Designing a minibinder against SEC23

The target is protein transport protein SEC23 from Sclerodermatineae.

Target sequence: MPLLGTKSSPELFQGDCSQVRTFLDHYDQLCTFHNVTSDQEMVTSILQYCNTRVREIIEGMPHFHTPDWVRLKASLLCYFDADIFDERFFERDLKSLVL

Starting binder: SREKRERVAELLEELRGLVRRLGEGDPDVSASRVTAAFFEVPEAIGGDEVMKRILKRIRKRFIKKFLSTPDEELAEAFKEVIRMIDKFIAALRQ

The predicted pose of the binder on its target:
Amino acid sequence: MPLLGTKSSPELFQGDCSQVRTFLDHYDQLCTFHNVTSDQEMVTSILQYCNTRVREIIEGMPHFHTPDWVRLKASLLCYFDADIFDERFFERDLKSLVL
Amino acid sequence: SREKRERVAELLEELRGLVRRLGEGDPDVSASRVTAAFFEVPEAIGGDEVMKRILKRIRKRFIKKFLSTPDEELAEAFKEVIRMIDKFIAALRQ
């Protein structure tokens, strides 16, 4: 796997929602090219391309400690992707819970 | 059910406490511990789609604030996340 900051390396992932899908696709391709295929290696190796705060979030996810790359990737896409927060939907959902 | 609502509210109170302590720089609370707590609530929610959407909004707001805010400003930034958690708890207990 390429060292961070080299030409073959992904850019450091800082949690930018516009970059999360591109980052994960690039990481998948690097893992395939370098024959990194076990879930344990794939969930561990991605941390070297993440900043400190992103690492802390990933290390709290269930599929990091019981390694499952497919499910961890899905969690990353879900939680780092853009969230168009619309207060109308949040408040509406809250009101629908009130008995 | 009332029992499910109270169990979810209890988990949300624990989560709120962890978010507050992380923002205050408590050395015993890491972002990984807060993230793990965010993943515990869905098990109590089960298949309730409304509760799942509410939690998802809160969780994404936490991640955005945590990633975009310097350490010395986290406590203030997390007030919005805490307010959202409090609204969820209040709705569950009505």

Every structure and binding outcome here is predicted by computation, and none has been measured.

Problem: Do R57I, F66W and Q94K damage the binder's interface with the target?

Solution: Yes, binding likely suffers badly. In binder helix 3, R57 forms a salt bridge with target D83 and rests on F85 and F90, while F66 sits against target R53 and I57. The binder's terminal Q94 touches target V98. Isoleucine cannot keep a salt bridge and tryptophan may be too bulky, but the mutant has no reliable pose, so the cause stays open.

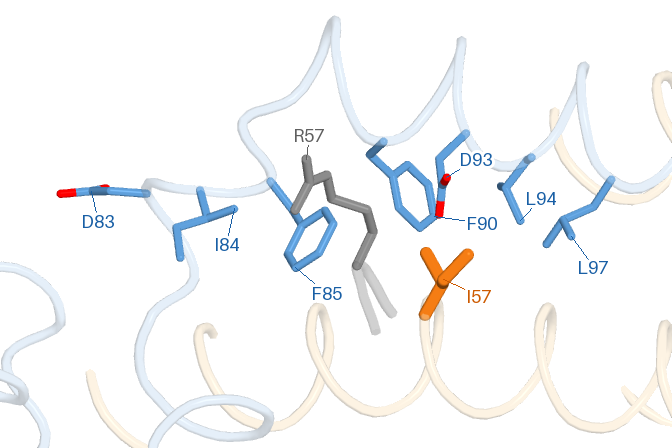
R57I near target D83, F85 and F90, with the old side chain gray, the new one orange and target residues blue. Only one of the repeated predictions is pictured each time, with dashes for its possible hydrogen bonds; a bond that most other predictions lack is treated as absent in the text.

Problem: Are R53L, R57A and L92Q expected to increase affinity?

Solution: No, a large decrease is expected. The helix 3 arginines lose their salt bridges, binder R53 with target D93 and binder R57 with target D83, though A57 still touches F90. Position 92 in helix 4 had little contact to lose. The binder shifts and helix 2 gives up contacts with target E56, E59 and G60, perhaps because the charge pairs helped position it.

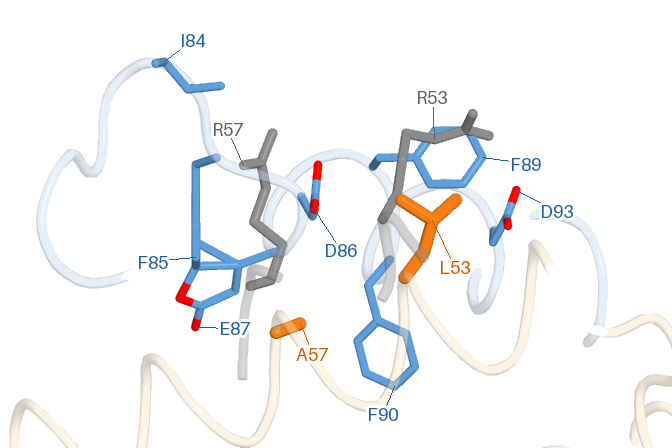
R57A and R53L near target F85, F90 and D93.

Problem: If the starting binder acquires S30D and F66Y, which direction would binding move?

Solution: Sharply downward, most likely. Loop position 30 has no stable contact before or after, and Y66 keeps the phenylalanine's hold on target R53 and I57. Yet the binder moves, losing contacts with target E56, E59 and L97. The edited residues' own contacts do not explain this.

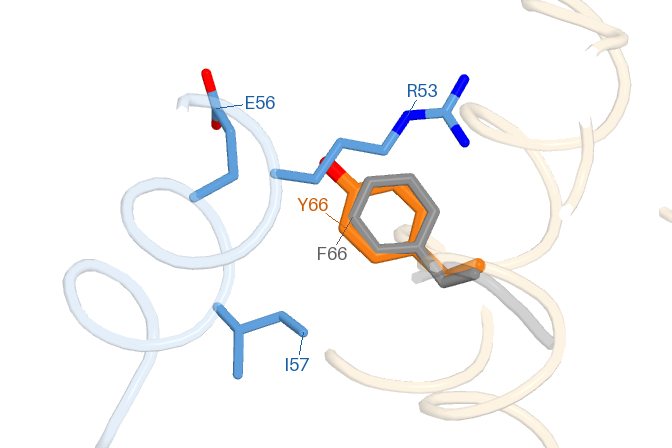
F66Y beside target R53, E56 and I57.

Problem: Do R5M, A31R and T35E improve complementarity with the target?

Solution: No, predicted binding is far worse. In helix 1, M5 touches target L97 but cannot make the arginine's hydrogen bond to its backbone. In helix 2, A31 and T35 lay against target E56 and G60, and their replacements find no lasting partner as the pose shifts. Long, charged side chains may fit poorly where the helices approach closely.

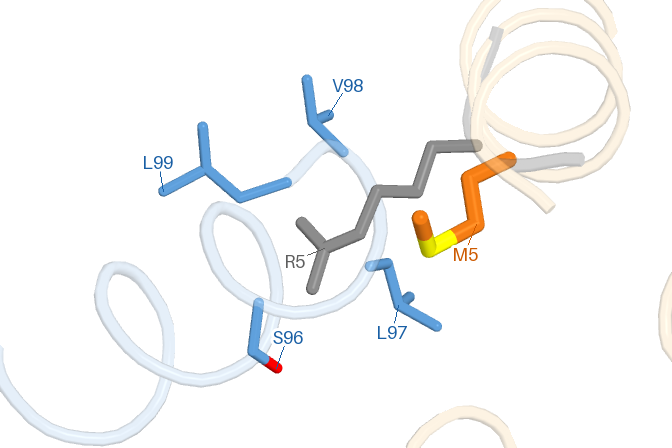
R5M near target L97 and L99, with the old binder laid onto the new pose.

Problem: Should the mutant with K64R and T69A be considered a gain-of-binding variant?

Solution: Yes, it is predicted to gain binding, and it becomes the best design so far. K64 in helix 3 had no settled partner, whereas R64 hydrogen-bonds to the backbones of target G15 and F80 and lies against D83. Loop residue 69 keeps its bond to target R53, which uses the binder's backbone and needs no threonine. Arginine's branched tip may help, but neither edit is tested alone.

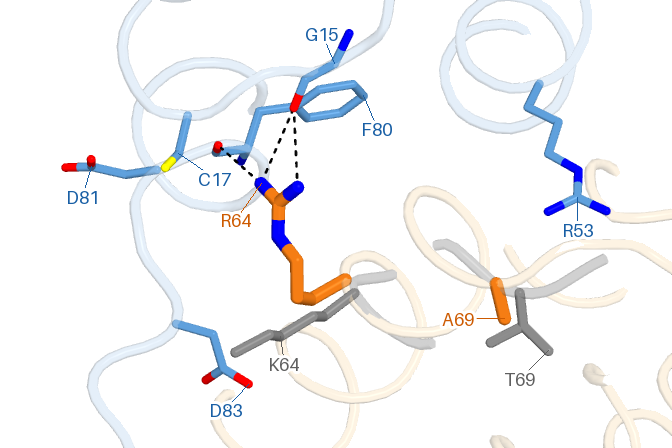
K64R and T69A with target G15, R53, F80 and D83.

Problem: Tighter or looser binding after S32K and F66Y?

Solution: Neither, really, in the prediction, so the edits are dropped. In helix 2, K32 touches target E56 as well as the serine's partner, E59, and the Y66 hydroxyl hydrogen-bonds to E56. Binder A36 meanwhile loses target G60, which may offset those additions.

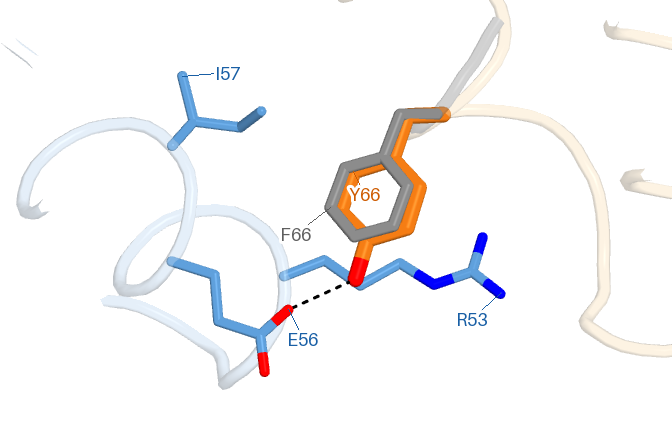
F66Y with target R53, E56 and I57.

Problem: Do P42H and F66Y damage the interface?

Solution: No, binding likely holds, and the best design so far stays. Position 42 in helix 2 has no consistent contact as either residue. Y66 again bonds to target E56, while binder T35 gains contacts and A36 loses target G60. An added hydrogen bond need not pay, since polar groups must give up water to form it.

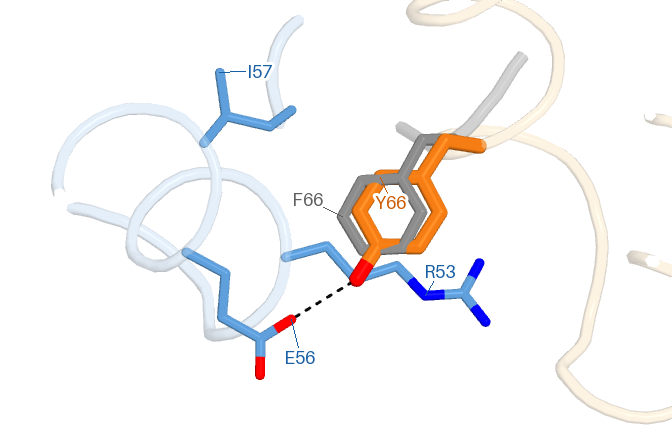
F66Y next to target R53, E56 and I57.

Problem: Are R57Y, F66D and L67T expected to increase affinity?

Solution: No, a decrease is expected. Binder R57, by now paired with target D93, becomes a tyrosine that hydrogen-bonds there and spreads over F85, F89 and F90. D66 forms a salt bridge with target R53 but leaves I57. At the end of helix 3, L67 nestled against target R53, V54 and F80, whereas T67 reaches only G15. The new polar contacts probably cannot repay the lost hydrophobic packing.

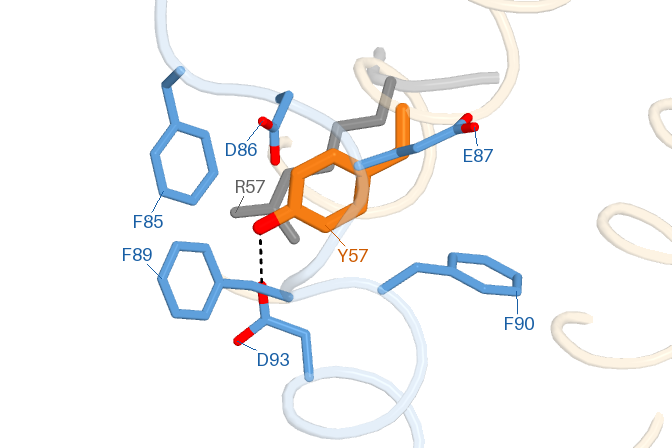
R57Y among target F85, F89, F90 and D93.

Problem: If the best design so far acquires T35D, R57E and D71E, which direction would binding move?

Solution: Far downward, most likely. D35 only grazes target I57 and G60, where threonine fitted snugly. E57 still touches target F85 and F90 but loses the salt bridge to D93. In helix 4, E71 preserves the salt bridge to target R53. Adding negative charge against an already acidic surface is a plausible cause.

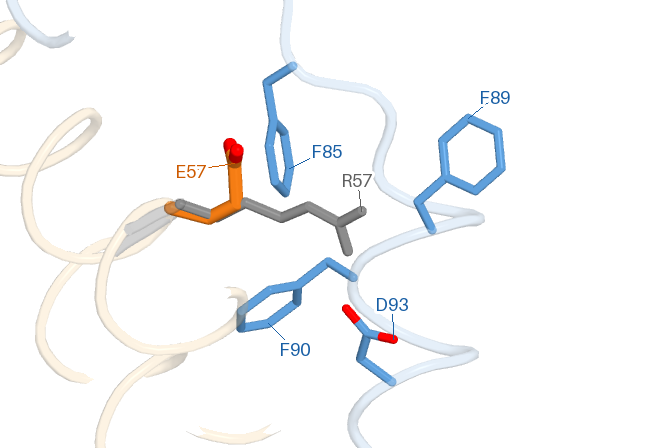
R57E near target F85, F90 and D93.

Problem: Do F66Y, L67K and L92E improve complementarity?

Solution: No, predicted binding worsens greatly, and no dependable pose emerges. Tyrosine at 66 has been tolerated in this design, and L92 only brushes target L97. Suspicion falls on L67K, which would push a charge toward target V54 and F80 and next to the positive R53, though it is not isolated.

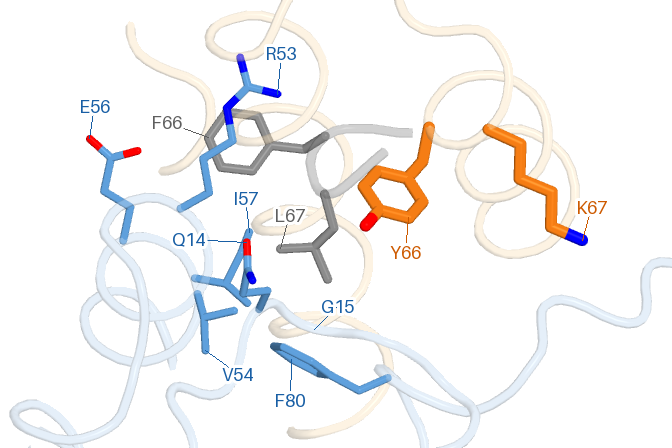
L67K and F66Y near target R53, V54, I57 and F80, with the mutant laid onto the earlier design's pose.

Problem: Should the mutant with S32K, P42H and R59M be considered a gain-of-binding variant?

Solution: Yes, a gain is predicted, making this the best design so far. K32 lies along target E59 and G60 and makes a backbone hydrogen bond with E56. H42 grazes target Y79. In helix 3, M59 gives up the arginine's hydrogen bond to Y79 but stays against it, and methionine suits an aromatic neighbor. S32K and P42H each appeared in neutral mutants with F66Y, so R59M or the combination may be responsible.

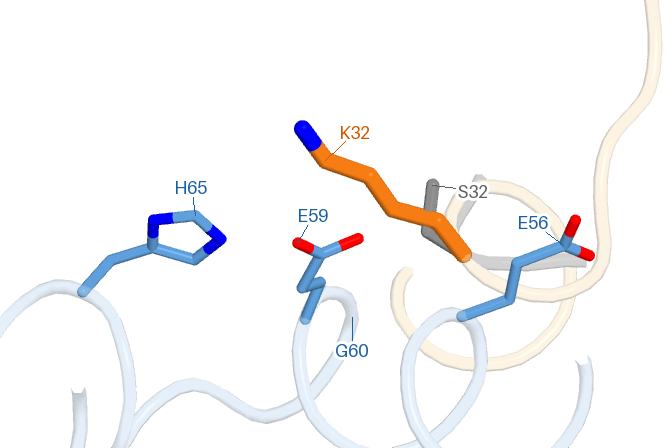
S32K beside target E56, E59 and G60.

Problem: Tighter or looser binding after P27E, R64A and F66Y?

Solution: Neither is predicted, and the edits are left behind. Loop position 27 stays clear of the target. A64 loses the bond to target G15 but still touches D83, while Y66 bonds to E56. The arginine at 64 therefore looks dispensable here, unless the other edits compensate.

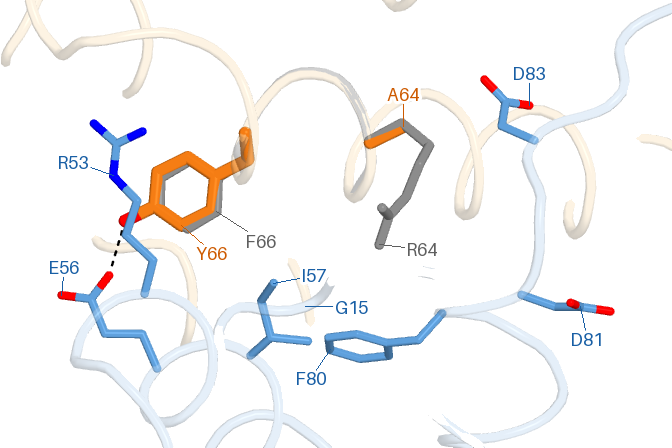
F66Y and R64A with target G15, R53, E56 and D83.

Problem: Do K32L and K60R damage the interface?

Solution: No, binding likely holds, without a gain worth keeping. L32 still covers target E59 and G60 but lacks the backbone bond to E56. In helix 3, R60 stays on target Y79, trades a backbone bond with A82 for one with C78, and forms a salt bridge with D81. Either positive residue seems to suit this acidic loop.

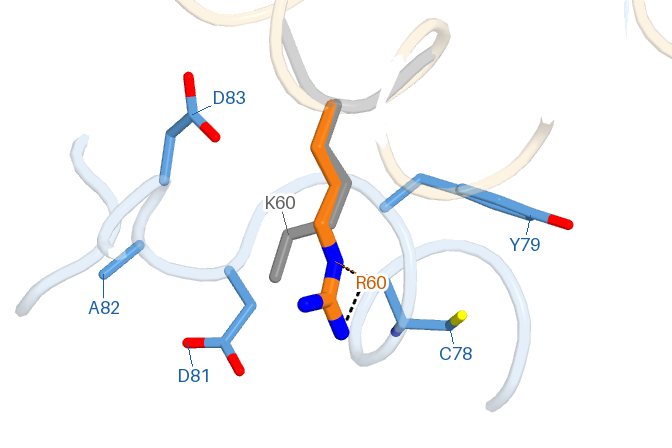
K60R among target C78, Y79, D81 and A82.

Problem: Are R61K and F66Y expected to increase affinity?

Solution: No, no change is expected, so neither is kept. In helix 3, K61 retains the salt bridge with target D83 while losing contact with F85, suggesting that charge matters more than shape here. Y66 adds its bond to target E56 as binder A31 loses its own.

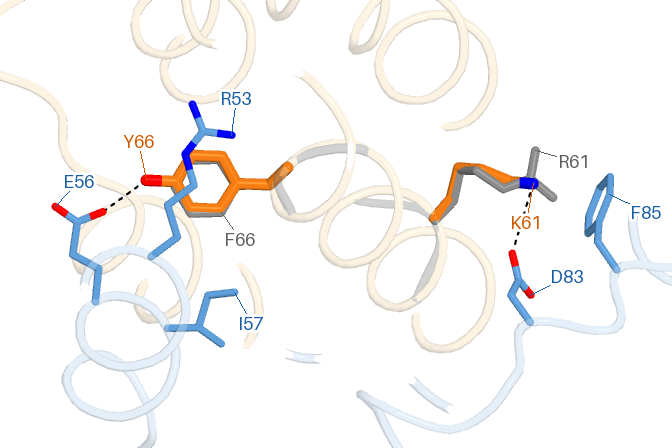
F66Y and R61K with target R53, E56, D83 and F85.

Problem: If the best design so far acquires A31I and I54H, which direction would binding move?

Solution: Downward, most likely. I31 leans on target E56 and I57 but loses the backbone bond to E56. In helix 3, I54 filled the space among target F90, D93, L94 and L97. H54 hydrogen-bonds to the backbones of D93 and L94 but leaves F90, and binder M51 loses target L97. A polar ring probably fits this greasy patch poorly, though A31I may share the blame.

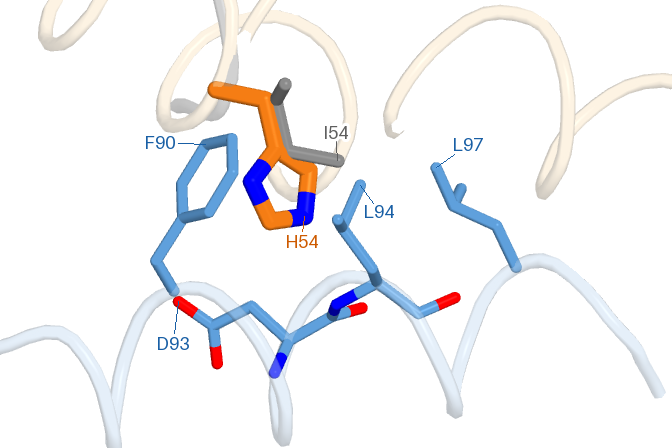
I54H among target F90, D93, L94 and L97.

Problem: Do K32N, L74I and K87E improve complementarity?

Solution: No, predicted binding is unchanged, and the edits are set aside. N32 keeps the backbone bond with target E56 and contact with E59. In helix 4, position 74 only skims target R53 either way. Binder E87 loses the lysine's salt bridges to target E87 and E91 but still touches L94. Those charge pairs apparently contribute little.

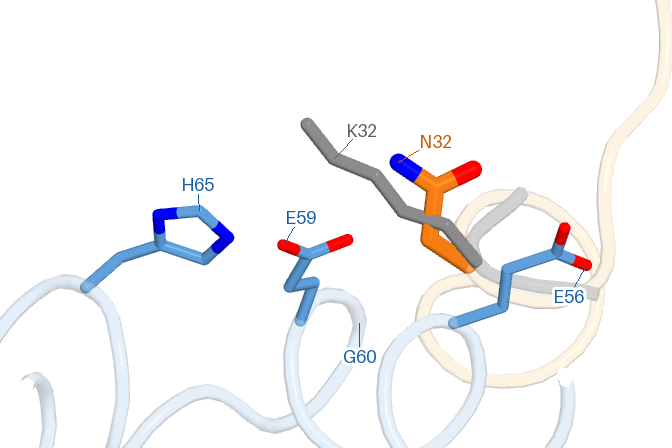
K32N near target E56, E59 and G60.

Problem: Should the mutant with K32A, V50A and R53D be considered a gain-of-binding variant?

Solution: No, it is predicted to be neutral and is not kept. A32 also retains the backbone bond with target E56. In helix 3, A50 loses most of the valine's contact with target D93 and L97, and binder D53 cannot pair with D93. Binder R57 takes over that salt bridge, which may cushion the loss.

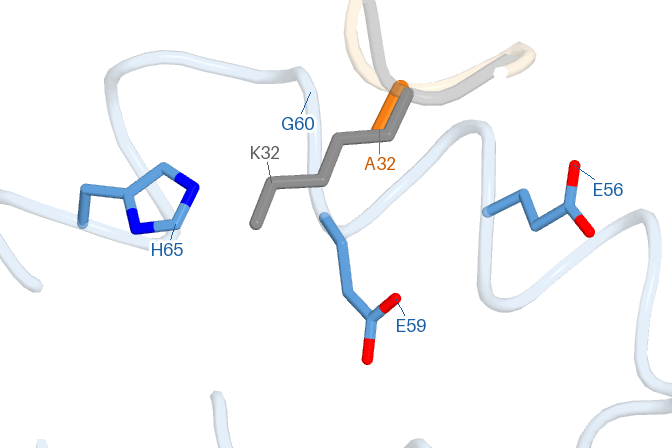
K32A near target E56, E59 and G60.

Problem: Tighter or looser binding after A36L, R53I and F66M?

Solution: Neither, by prediction, so the best design so far stands. In helix 2, L36 replaces a backbone bond to target G60 with packing. Binder I53 hardly reaches target D93, and binder R57 again steps in. M66 loses target I57 but keeps its backbone bond to target R53, which does not require a ring.

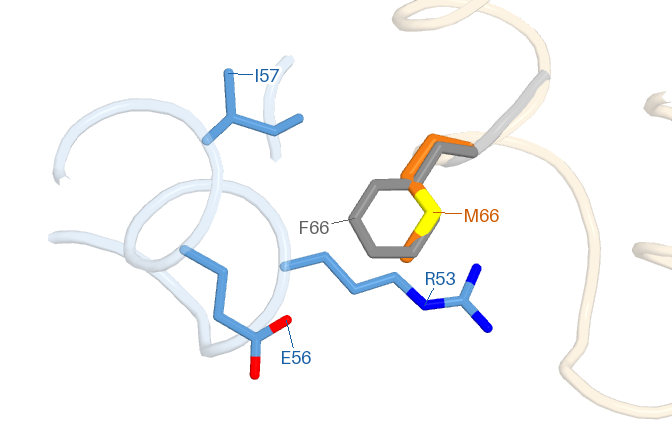
F66M beside target R53, E56 and I57.

Problem: Do I58G, F66L and A69F damage the interface?

Solution: No, binding likely holds, and these edits are not adopted either. L66 reproduces the phenylalanine's contacts with target R53 and I57, and F69 keeps the backbone bond to R53. In helix 3, G58 loses target F90, as does binder I54. The contacts do not explain why this costs so little.

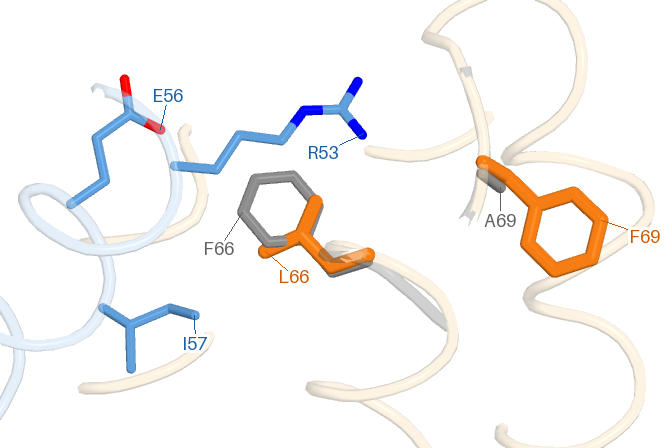
F66L and A69F near target R53, E56 and I57.

The best design overall carries S32K, P42H, R59M, K64R and T69A. It has a confidently modelled interface and is predicted to bind far better than the starting binder.

Final binder: SREKRERVAELLEELRGLVRRLGEGDPDVSAKRVTAAFFEVHEAIGGDEVMKRILKRIMKRFIRKFLSAPDEELAEAFKEVIRMIDKFIAALRQ

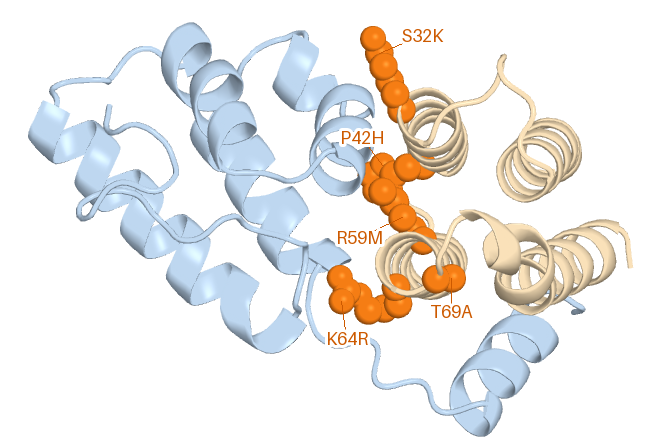
The whole final complex, with the target pale blue, the binder pale orange and the side chains that differ from the start as orange spheres.

The predictions favor a binder whose helix 3 covers the target's hydrophobic patches. Binder I54, supported by M51, F88 and A91, covers the patch around target L94 and L97. Binder I63 and L67 meet target I57 and F80, and binder F39 and M59 meet target Y79. Nonpolar side chains suit these positions, and mutants with polar residues at 54 or 67 all fare worse.

Around the patches, the predictions favor lysine or arginine at binder 60 and 61, facing the target's acidic loop at D81 and D83. Arginine at 57 is also worth keeping, since every mutant replacing it loses predicted binding, although always alongside other edits. Small residues at 31 and 35 appear to suit the close approach to target E56 and G60.

Binder positions 32, 53 and 69 accept varied side chains, and 66 can take tyrosine, methionine or leucine. Extra hydrogen bonds alone bring no dependable predicted gain. The changes to avoid are acidic residues at 35 or 57, bulk at 31, and trading the hydrophobic packing at 54 or 67 for polar contacts.